Variants of an antibody Fv against the putative HNH nuclease YajD

The binder covered a surface of Bacillaceae YajD where a helix ends in an arginine and an aspartate, then runs into a loop of hydrophobic residues, glycines and cysteines. An asparagine and a glutamine from further along the chain formed a polar edge. None of the binders was made or assayed, so all structures and binding outcomes are computed predictions.

Target sequence: MNIKKRCGKIGCKALIGIKETYCSQHKNYNHKRYEQIRTSTEEGRAYKRFYDTKEWKSLRYQAMLRDGFICVCCGKEAKVCDHIIPTKVRWDLRLDINNTQSLCFECHNKKTKQDKIKYNL

Starting binder: VH: QVQLVQSGAEVKKPGASVKVSCKASGYTFTRSIIHWVRQAPGQGLEWVGWISGYSGKTFYAQKFRGRVTMTRDTSISTAYMELSRLRSDDTAVYYCARYVRIPNKPVRYLDPWGRGTLVTVSS VL: QAVLTQPPSVSGAPGQRVTISCTGSSSNIGGGQGVHWYQQLPGTAPKLLIYENNQRPSGVPDRFSGSKSGTSASLAITGLQAEDEADYYCQSNENNGGPAVFGGGTQLTVL

The two are predicted to dock like this:
């Protein structure tokens, strides 16, 4: 009794043994997905660790004081210290006060959406 | 048109206090910061401090801490600077100016300036 | 003592070019802070002349120009005119989110 199934990759029509998950052409598919998940998780952890540091918290306060605690875009109360160039784009500028500005939540949300488009994030 | 209209000239004796006003028009007062800058006769510009129109938070130059108080009244779009324990070397023209910031740039400058308020401290 | 250093005076003949220097340090101009220039005509309040190193506000003639390099900035005035006789101040900010800092001013005389 030779029961076969399709390869687990969407769109692949190769028939494989019932105990296998991917055909020989796609046997590395699971490895590529694991590596991508691991890399993005490591980057996410580095990002979270940075925003918890004393260095960031001190810079945030200095930048918001510089800005009078007012959103640079609309003049309402500032709630967020925004990186003008996102840390995911220029990690080396994460502690450069010139790469900061104070924003309210509304303006920060708009800027975040614009950044995703501008930097393909 | 953005304008800053300041109170008139004052003559004070040493030890007194002075309160200068700066009325804003042509923009939303609560969405900007007012800086105070003074100029003694024949001298350059000296920064005194700023006040947020929104929150009333202040930041003073170290030289003036303990003698200067900045306040504002949002109902009449007016900022105030009060300087106490006046000395003869406090004689100066006191300017208010609007703090301008440009989104996404580290650019902070003063525009416009009020015409200034002469404070003369003499015995 | 002014935080930014300017020459106390400069002079030029009508039609000529003059420059005014503004020297700071790594704690302000050299840290990437913008440089701004104000013109103060006799008996008047300062007026914005140049912002963000080299930008002219509306109404400022193109014979006024600015530049920044390293810890220094420069204001250039070409086609000098009698009405340009004034005091000129540069302004920047400290890197640490600190206050505005000014130059000591330069008196321009038109000969």
């Amino acid at each position: 009794m030779n029961i076969k199934k399709r390869c687990g990759k969407i769109g692949c029509k190769a028939l494989i043994g019932i105990k296998e998950t991917y055909c020989s052409q796609h046997k590395n598919y699971n490895h590529k997905r694991y590596e991508q998940i691991r890399t993005s998780t490591e980057e996410g952890r580095a990002y979270k660790r940075f925003y918890d540091t004393k260095e960031w918290k001190s810079l945030r306060y200095q930048a918001m004081l510089r800005d009078g605690f007012i959103c640079v875009c609309c003049g309402k109360e500032a709630k967020v210290c925004d990186h003008i160039i996102p840390t995911k784009v220029r990690w080396d500028l994460r502690l450069d006060i010139n790469n900061t500005q104070s924003l309210c939540f509304e303006c920060h949300n708009k800027k975040t959406k614009q950044d995703k488009i501008k930097y393909n994030l | 048109q953005v304008q800053l209209v300041q109170s008139g000239a004052e003559v004070k004796k040493p030890g007194a206090s002075v309160k200068v006003s700066c009325k804003a028009s042509g923009y939303t007062f609560t969405r900007s910061i007012i800086h105070w800058v003074r100029q003694a006769p024949g001298q350059g510009l000296e920064w005194v401090g700023w006040i947020s129109g929104y929150s009333g938070k202040t930041f003073y130059a170290q030289k003036f801490r303990g003698r200067v108080t900045m306040t504002r009244d949002t109902s009449i779009s007016t900022a105030y600077m009060e300087l106490s324990r006046l000395r003869s070397d406090d004689t100066a023209v006191y300017y208010c100016a609007r703090y301008v910031r440009i989104p996404n740039k580290p650019v902070r400058y003063l525009d416009p300036w009020g015409r200034g308020t002469l404070v003369t401290v003499s015995s | 003592q002014a935080v930014l250093t300017q020459p106390p005076s400069v002079s030029g003949a009508p039609g000529q070019r003059v420059t005014i220097s503004c020297t700071g340090s790594s704690s302000n101009i050299g840290g990437g802070q913008g440089v701004h220039w104000y013109q103060q005509l006799p008996g008047t309040a300062p007026k914005l002349l140049i912002y963000e190193n080299n930008q002219r506000p509306s109404g400022v003639p193109d014979r006024f120009s600015g530049s920044k390099s390293g810890t220094s900035a420069s204001l250039a005035i070409t086609g000098l005119q009698a009405e340009d006789e004034a005091d000129y101040y540069c302004q920047s900010n400290e890197n640490n989110g600190g206050p505005a800092v000014f130059g000591g001013g330069t008196q321009l005389t038109v000969l």

Binder residues are marked HC (heavy chain) or LC (light chain), and unmarked residues are the target's. Numbering runs sequentially along each chain.

At the start, HC Trp50 and HC Phe59 lay against Leu65, while HC Ile33 and HC Tyr54 met Ile70. CDR-H3 reached from Arg66 across Val72 and Cys73 to Gln101, and CDR-L1 hydrogen-bonded to Asn98. This design was the first reference, the running best on which each trial was built and against which it was judged.

In trial 1, with HC p.Lys57Val and HC p.Asn104Leu, the binder was predicted to hold the target less firmly. HC Val57 still touched Phe69. In CDR-H3, HC Leu104 met Ile84 and kept its backbone hydrogen bond to Gln101, but lacked the amide that had also bonded to that residue. This loss may have mattered, although contacts elsewhere shifted too. The pair was dropped.

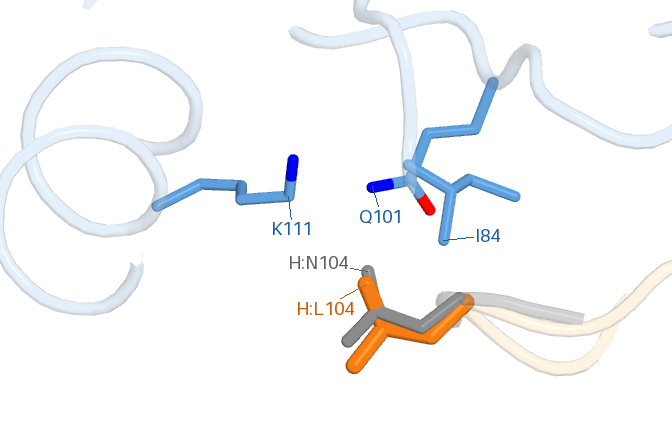
HC p.Asn104Leu with target Ile84, Gln101 and Lys111, showing the old side chain in gray, the new in orange and target residues in blue. Here and below, any dashes link polar atoms that lie close in one sampled model; some don't hold up in repeat predictions, and the text doesn't count them.

In trial 2, the variant carrying HC p.Lys57Gly and HC p.Pro106Tyr was impaired in predicted binding and was discarded. Glycine left no side chain in that CDR-H2 position to rest on Phe69. HC Tyr106 kept the proline's contact with Asn98 and added Arg66. Either uncovering Phe69 or loosening the loops could have outweighed that addition.

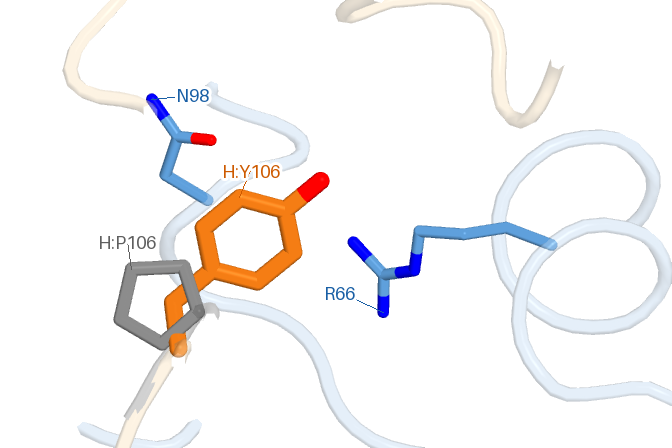
HC p.Pro106Tyr with target Arg66 and Asn98.

In trial 3, HC p.Ile102Trp with LC p.Gly97Tyr was expected to leave the binder about as able to bind. HC Trp102 only grazed Val72, as the isoleucine had. In CDR-L3, LC Tyr97 exchanged faint contacts with Gln62, Arg66 and Ile97 for a faint one with Leu65. Neither ring found much surface to bury, and neither was kept.

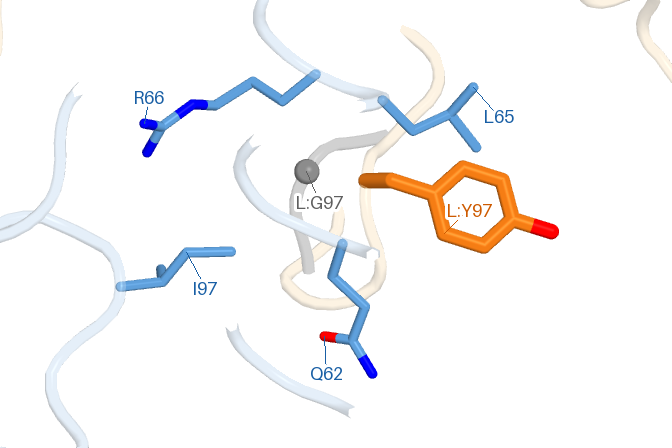
LC p.Gly97Tyr with target Gln62, Leu65, Arg66 and Ile97.

Trial 4 paired HC p.Tyr99Arg with HC p.Arg108Lys, which made essentially no difference to computed complex formation. HC Arg99 preserved the tyrosine's hydrogen bond to the Arg66 backbone, suggesting that another long donor could serve. HC Lys108, like the arginine it replaced, lay against Arg66 despite their shared positive charge. The reference stood.

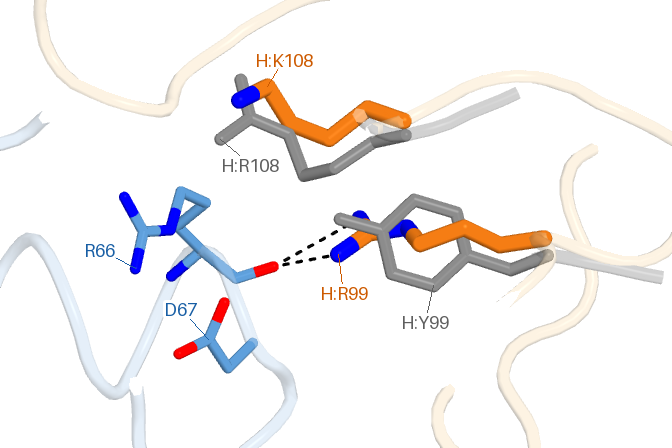
HC p.Arg108Lys and HC p.Tyr99Arg with target Arg66 and Asp67.

In trial 5, the model indicated that HC p.Arg101Trp with HC p.Pro106Thr weakened the interface. HC Arg101 had hydrogen-bonded to the backbone of Asp67, Ile70 and Cys71. The tryptophan still lay on Ile70 and Val72 but bonded only to the Val72 backbone. HC Thr106 kept the Asn98 contact. As in trial 2, removing the proline may have made CDR-H3 more flexible, but neither trial isolated that change. Both mutations were set aside.

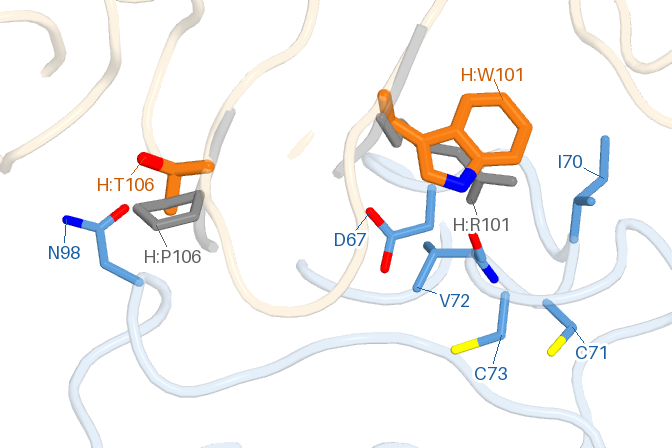
HC p.Arg101Trp and HC p.Pro106Thr with target Asp67, Ile70, Cys71, Val72, Cys73 and Asn98.

In trial 6, predicted binding after HC p.Ile102Val and LC p.Gly31Arg was about the same. The shorter HC Val102 lost a marginal contact with Val72. The backbone hydrogen bond from LC position 31 to Asn98 disappeared, while HC Arg108 gained one to Asn98, perhaps compensating. The reference was unchanged.

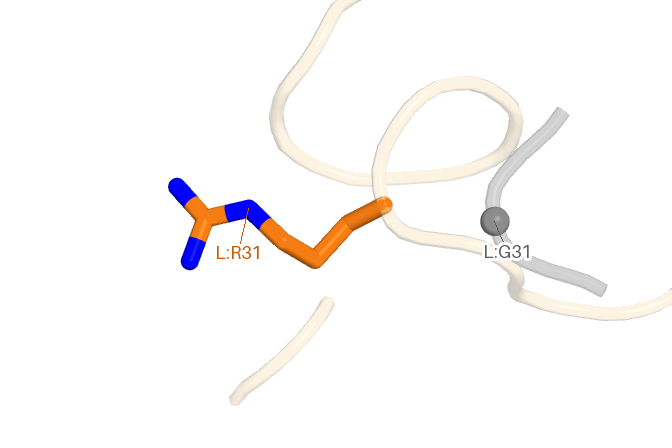
LC p.Gly31Arg, with no target residue near enough to be drawn.

In trial 7, with HC p.Lys105Thr and LC p.Gly34Ala, the binder was predicted to hold the target more firmly. HC position 105 only brushed Ile84 before and after, and LC position 34 made no stable contact, so their own contacts did not explain the gain. Elsewhere, HC Ile33 reached Gly68 and HC Tyr99 hydrogen-bonded to Asp67. HC Arg101 left Ile70 and the Asp67 backbone, and now sat near Arg66 in a salt bridge with Asp67. An indirect effect on loop shape was plausible. This variant became the reference.

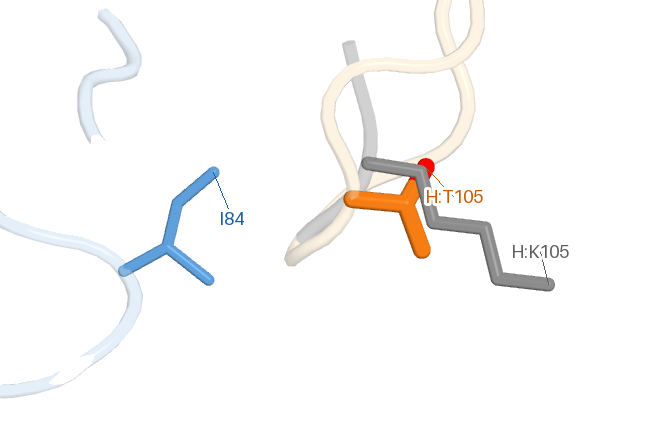
HC p.Lys105Thr with target Ile84.

In trial 8, the variant carrying HC p.Arg101Thr and LC p.Asn93Phe was improved in predicted binding. HC Thr101 stayed on Val72, giving up the arginine's salt bridge to Asp67, its bond to the Thr100 backbone and its closeness to the positive Arg66. HC Arg108 took over the salt bridge, while HC Tyr99 lost Asp67 and HC Ile33 lost Ile70. LC position 93 had no lasting target contact in either form. Reduced charge repulsion or better internal support for CDR-L3 could have contributed. Both mutations entered the reference.

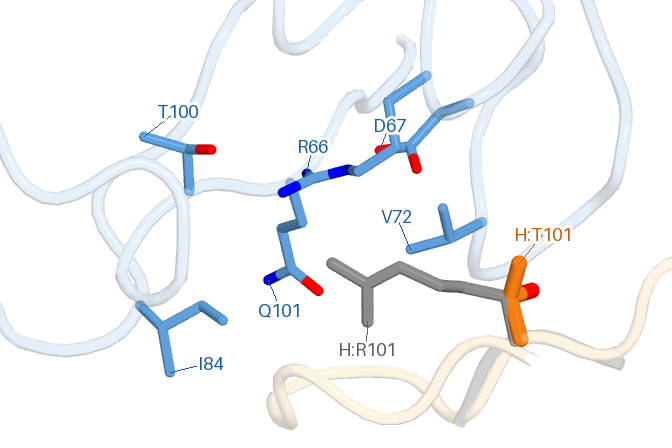
HC p.Arg101Thr with target Arg66, Asp67, Val72, Ile84, Thr100 and Gln101.

In trial 9, HC p.Asn104Asp with HC p.Arg108Asp was expected to leave the binder far less able to bind. The variant could not be placed reliably on the target, so its contacts were unknown. In the reference, HC Asn104 bonded to Gln101 and touched Lys111, and HC Arg108 paired with Asp67. An aspartate at HC position 108 would forfeit that pairing and might repel Asp67. Neither mutation was kept.

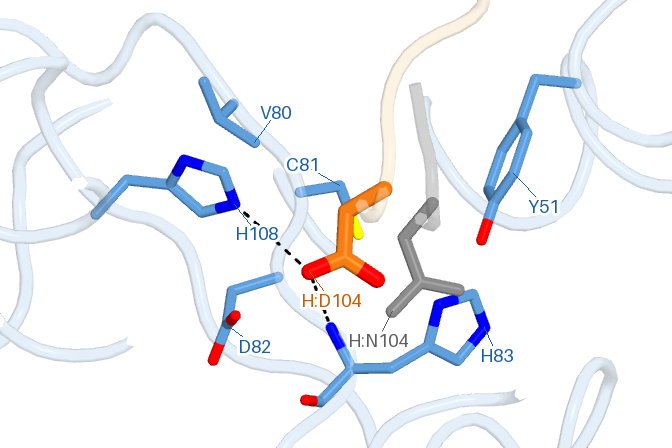
HC p.Asn104Asp, with the old binder laid onto the new pose, beside target Tyr51, Val80, Cys81, Asp82, His83 and His108.

Trial 10 combined HC p.Tyr54Arg and HC p.Tyr99Lys, with little consequence for computed complex formation. In CDR-H2, HC Tyr54 had rested on Lys76 and Glu77, whereas the arginine lay on Ile70 and Lys76 and bonded to the Gly75 backbone. HC Lys99 maintained the bond to the Arg66 backbone, again suggesting that a donor mattered more than a ring. The reference was retained.

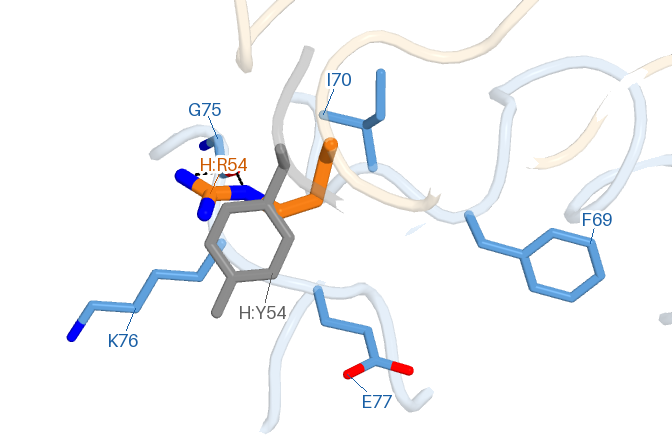
HC p.Tyr54Arg with target Phe69, Ile70, Gly75, Lys76 and Glu77.

In trial 11, the model indicated that HC p.Ser32Met with HC p.Ser52Val left the interface about as strong. HC Met32 lost the serine's slight touch on Ile70. HC Val52 turned glancing contacts with Gly68 and Ile70 into real packing, but HC Ile33 moved from Gly68 to Ile70, and LC Gly97 lost its backbone bond to Arg66. These changes may have cancelled out, and the pair was not carried forward.

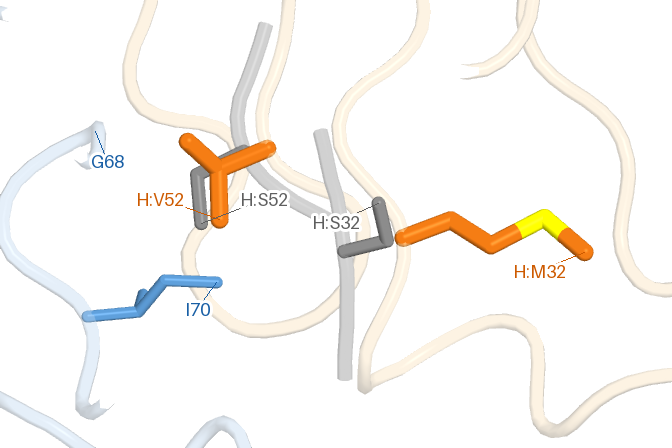
HC p.Ser52Val and HC p.Ser32Met with target Gly68 and Ile70.

In trial 12, predicted binding after HC p.Tyr54His and HC p.Arg108Glu was much weaker, and the variant was discarded. No trustworthy arrangement of the complex emerged, leaving the fate of the Lys76, Glu77 and Asp67 contacts unclear. As in trial 9, an acid had replaced the salt-bridge partner of Asp67. That made charge reversal the likeliest cause, although it was never tried alone.

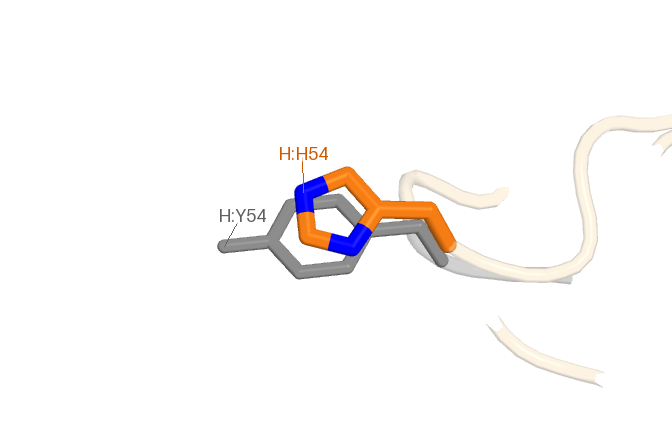
HC p.Tyr54His, with the old binder laid onto the new pose and no target residue near enough to be drawn.

In trial 13, with HC p.Ser52Phe and LC p.Gly98Ser, the binder was predicted to hold the target far less firmly. HC Phe52 pressed on Ile70, which the serine had only skimmed, but nearby HC Tyr54 lost Lys76 and Glu77. LC Ser98 lost the glycine's light touch on Leu65, and LC Gln33 no longer bonded to Asn98. The ring may have been too bulky where valine had fitted, or CDR-L3 may have needed its glycine. Both were dropped.

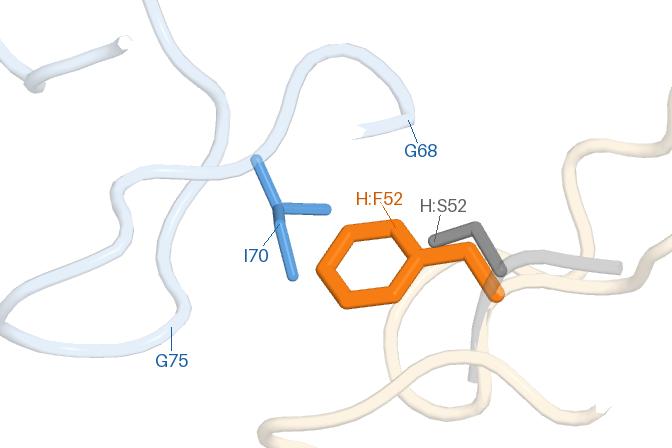
HC p.Ser52Phe with target Gly68, Ile70 and Gly75.

In trial 14, the variant carrying HC p.Tyr54Asn and HC p.Thr101Arg was essentially unchanged in predicted binding. HC Asn54 traded Lys76 and Glu77 for contact with Ile70 and a bond to the Gly75 backbone. The restored HC Arg101 stayed on Val72, regained Thr100 and took the Asp67 salt bridge back from HC Arg108. Its return beside Arg66 without a net cost cautioned against crediting the threonine alone for trial 8. The reference stood.

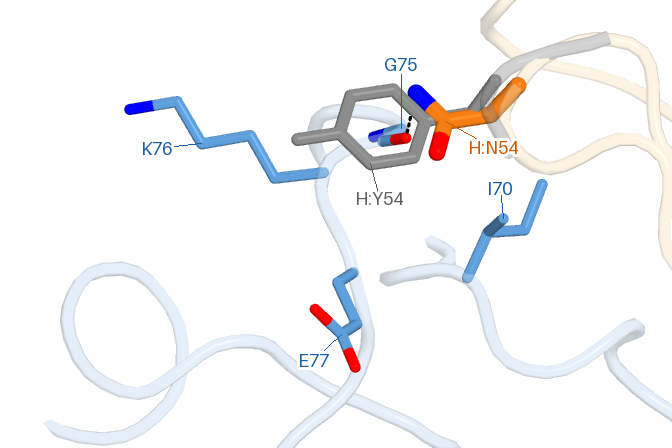
HC p.Tyr54Asn with target Ile70, Gly75, Lys76 and Glu77.

The best design overall came from trial 8 and carried HC p.Arg101Thr, HC p.Lys105Thr, LC p.Gly34Ala and LC p.Asn93Phe. Its predicted binding was far better than that of the start, and its interface was modelled with confidence.

Final binder: VH: QVQLVQSGAEVKKPGASVKVSCKASGYTFTRSIIHWVRQAPGQGLEWVGWISGYSGKTFYAQKFRGRVTMTRDTSISTAYMELSRLRSDDTAVYYCARYVTIPNTPVRYLDPWGRGTLVTVSS VL: QAVLTQPPSVSGAPGQRVTISCTGSSSNIGGGQAVHWYQQLPGTAPKLLIYENNQRPSGVPDRFSGSKSGTSASLAITGLQAEDEADYYCQSFENNGGPAVFGGGTQLTVL

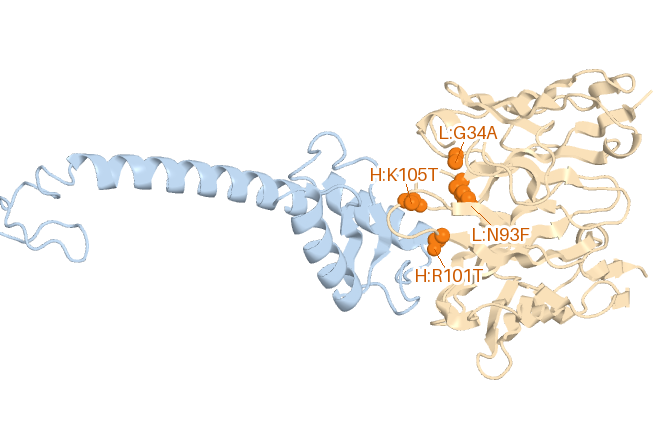
The whole final complex, with the target in pale blue, the binder in pale orange and side chains that differ from the start as orange spheres.

Against this target, the predictions favored a positive side chain at HC position 108 near Asp67, even with Arg66 close by, and a long hydrogen-bond donor at HC position 99 for the Arg66 backbone. They favored keeping the HC Asn104 amide on Gln101, HC Pro106 on Asn98 and HC Lys57 along Phe69. Threonine or arginine could cover Val72 from HC position 101. The best design also set the rings of HC Trp50 and HC Phe59 on Leu65, bonded HC Arg31 to the backbone of Cys73 and Cys74, and bonded LC Gln33 to Asn98, though these positions were never varied.

The predictions allowed tyrosine, arginine or asparagine at HC position 54 and a small residue at HC position 52. They disfavored variants with an acid at HC position 108, a bulky ring at HC position 52 or 101, or a replacement for HC Asn104, HC Pro106 or LC Gly98. Because the mutations came in pairs, each single-position preference remained an inference.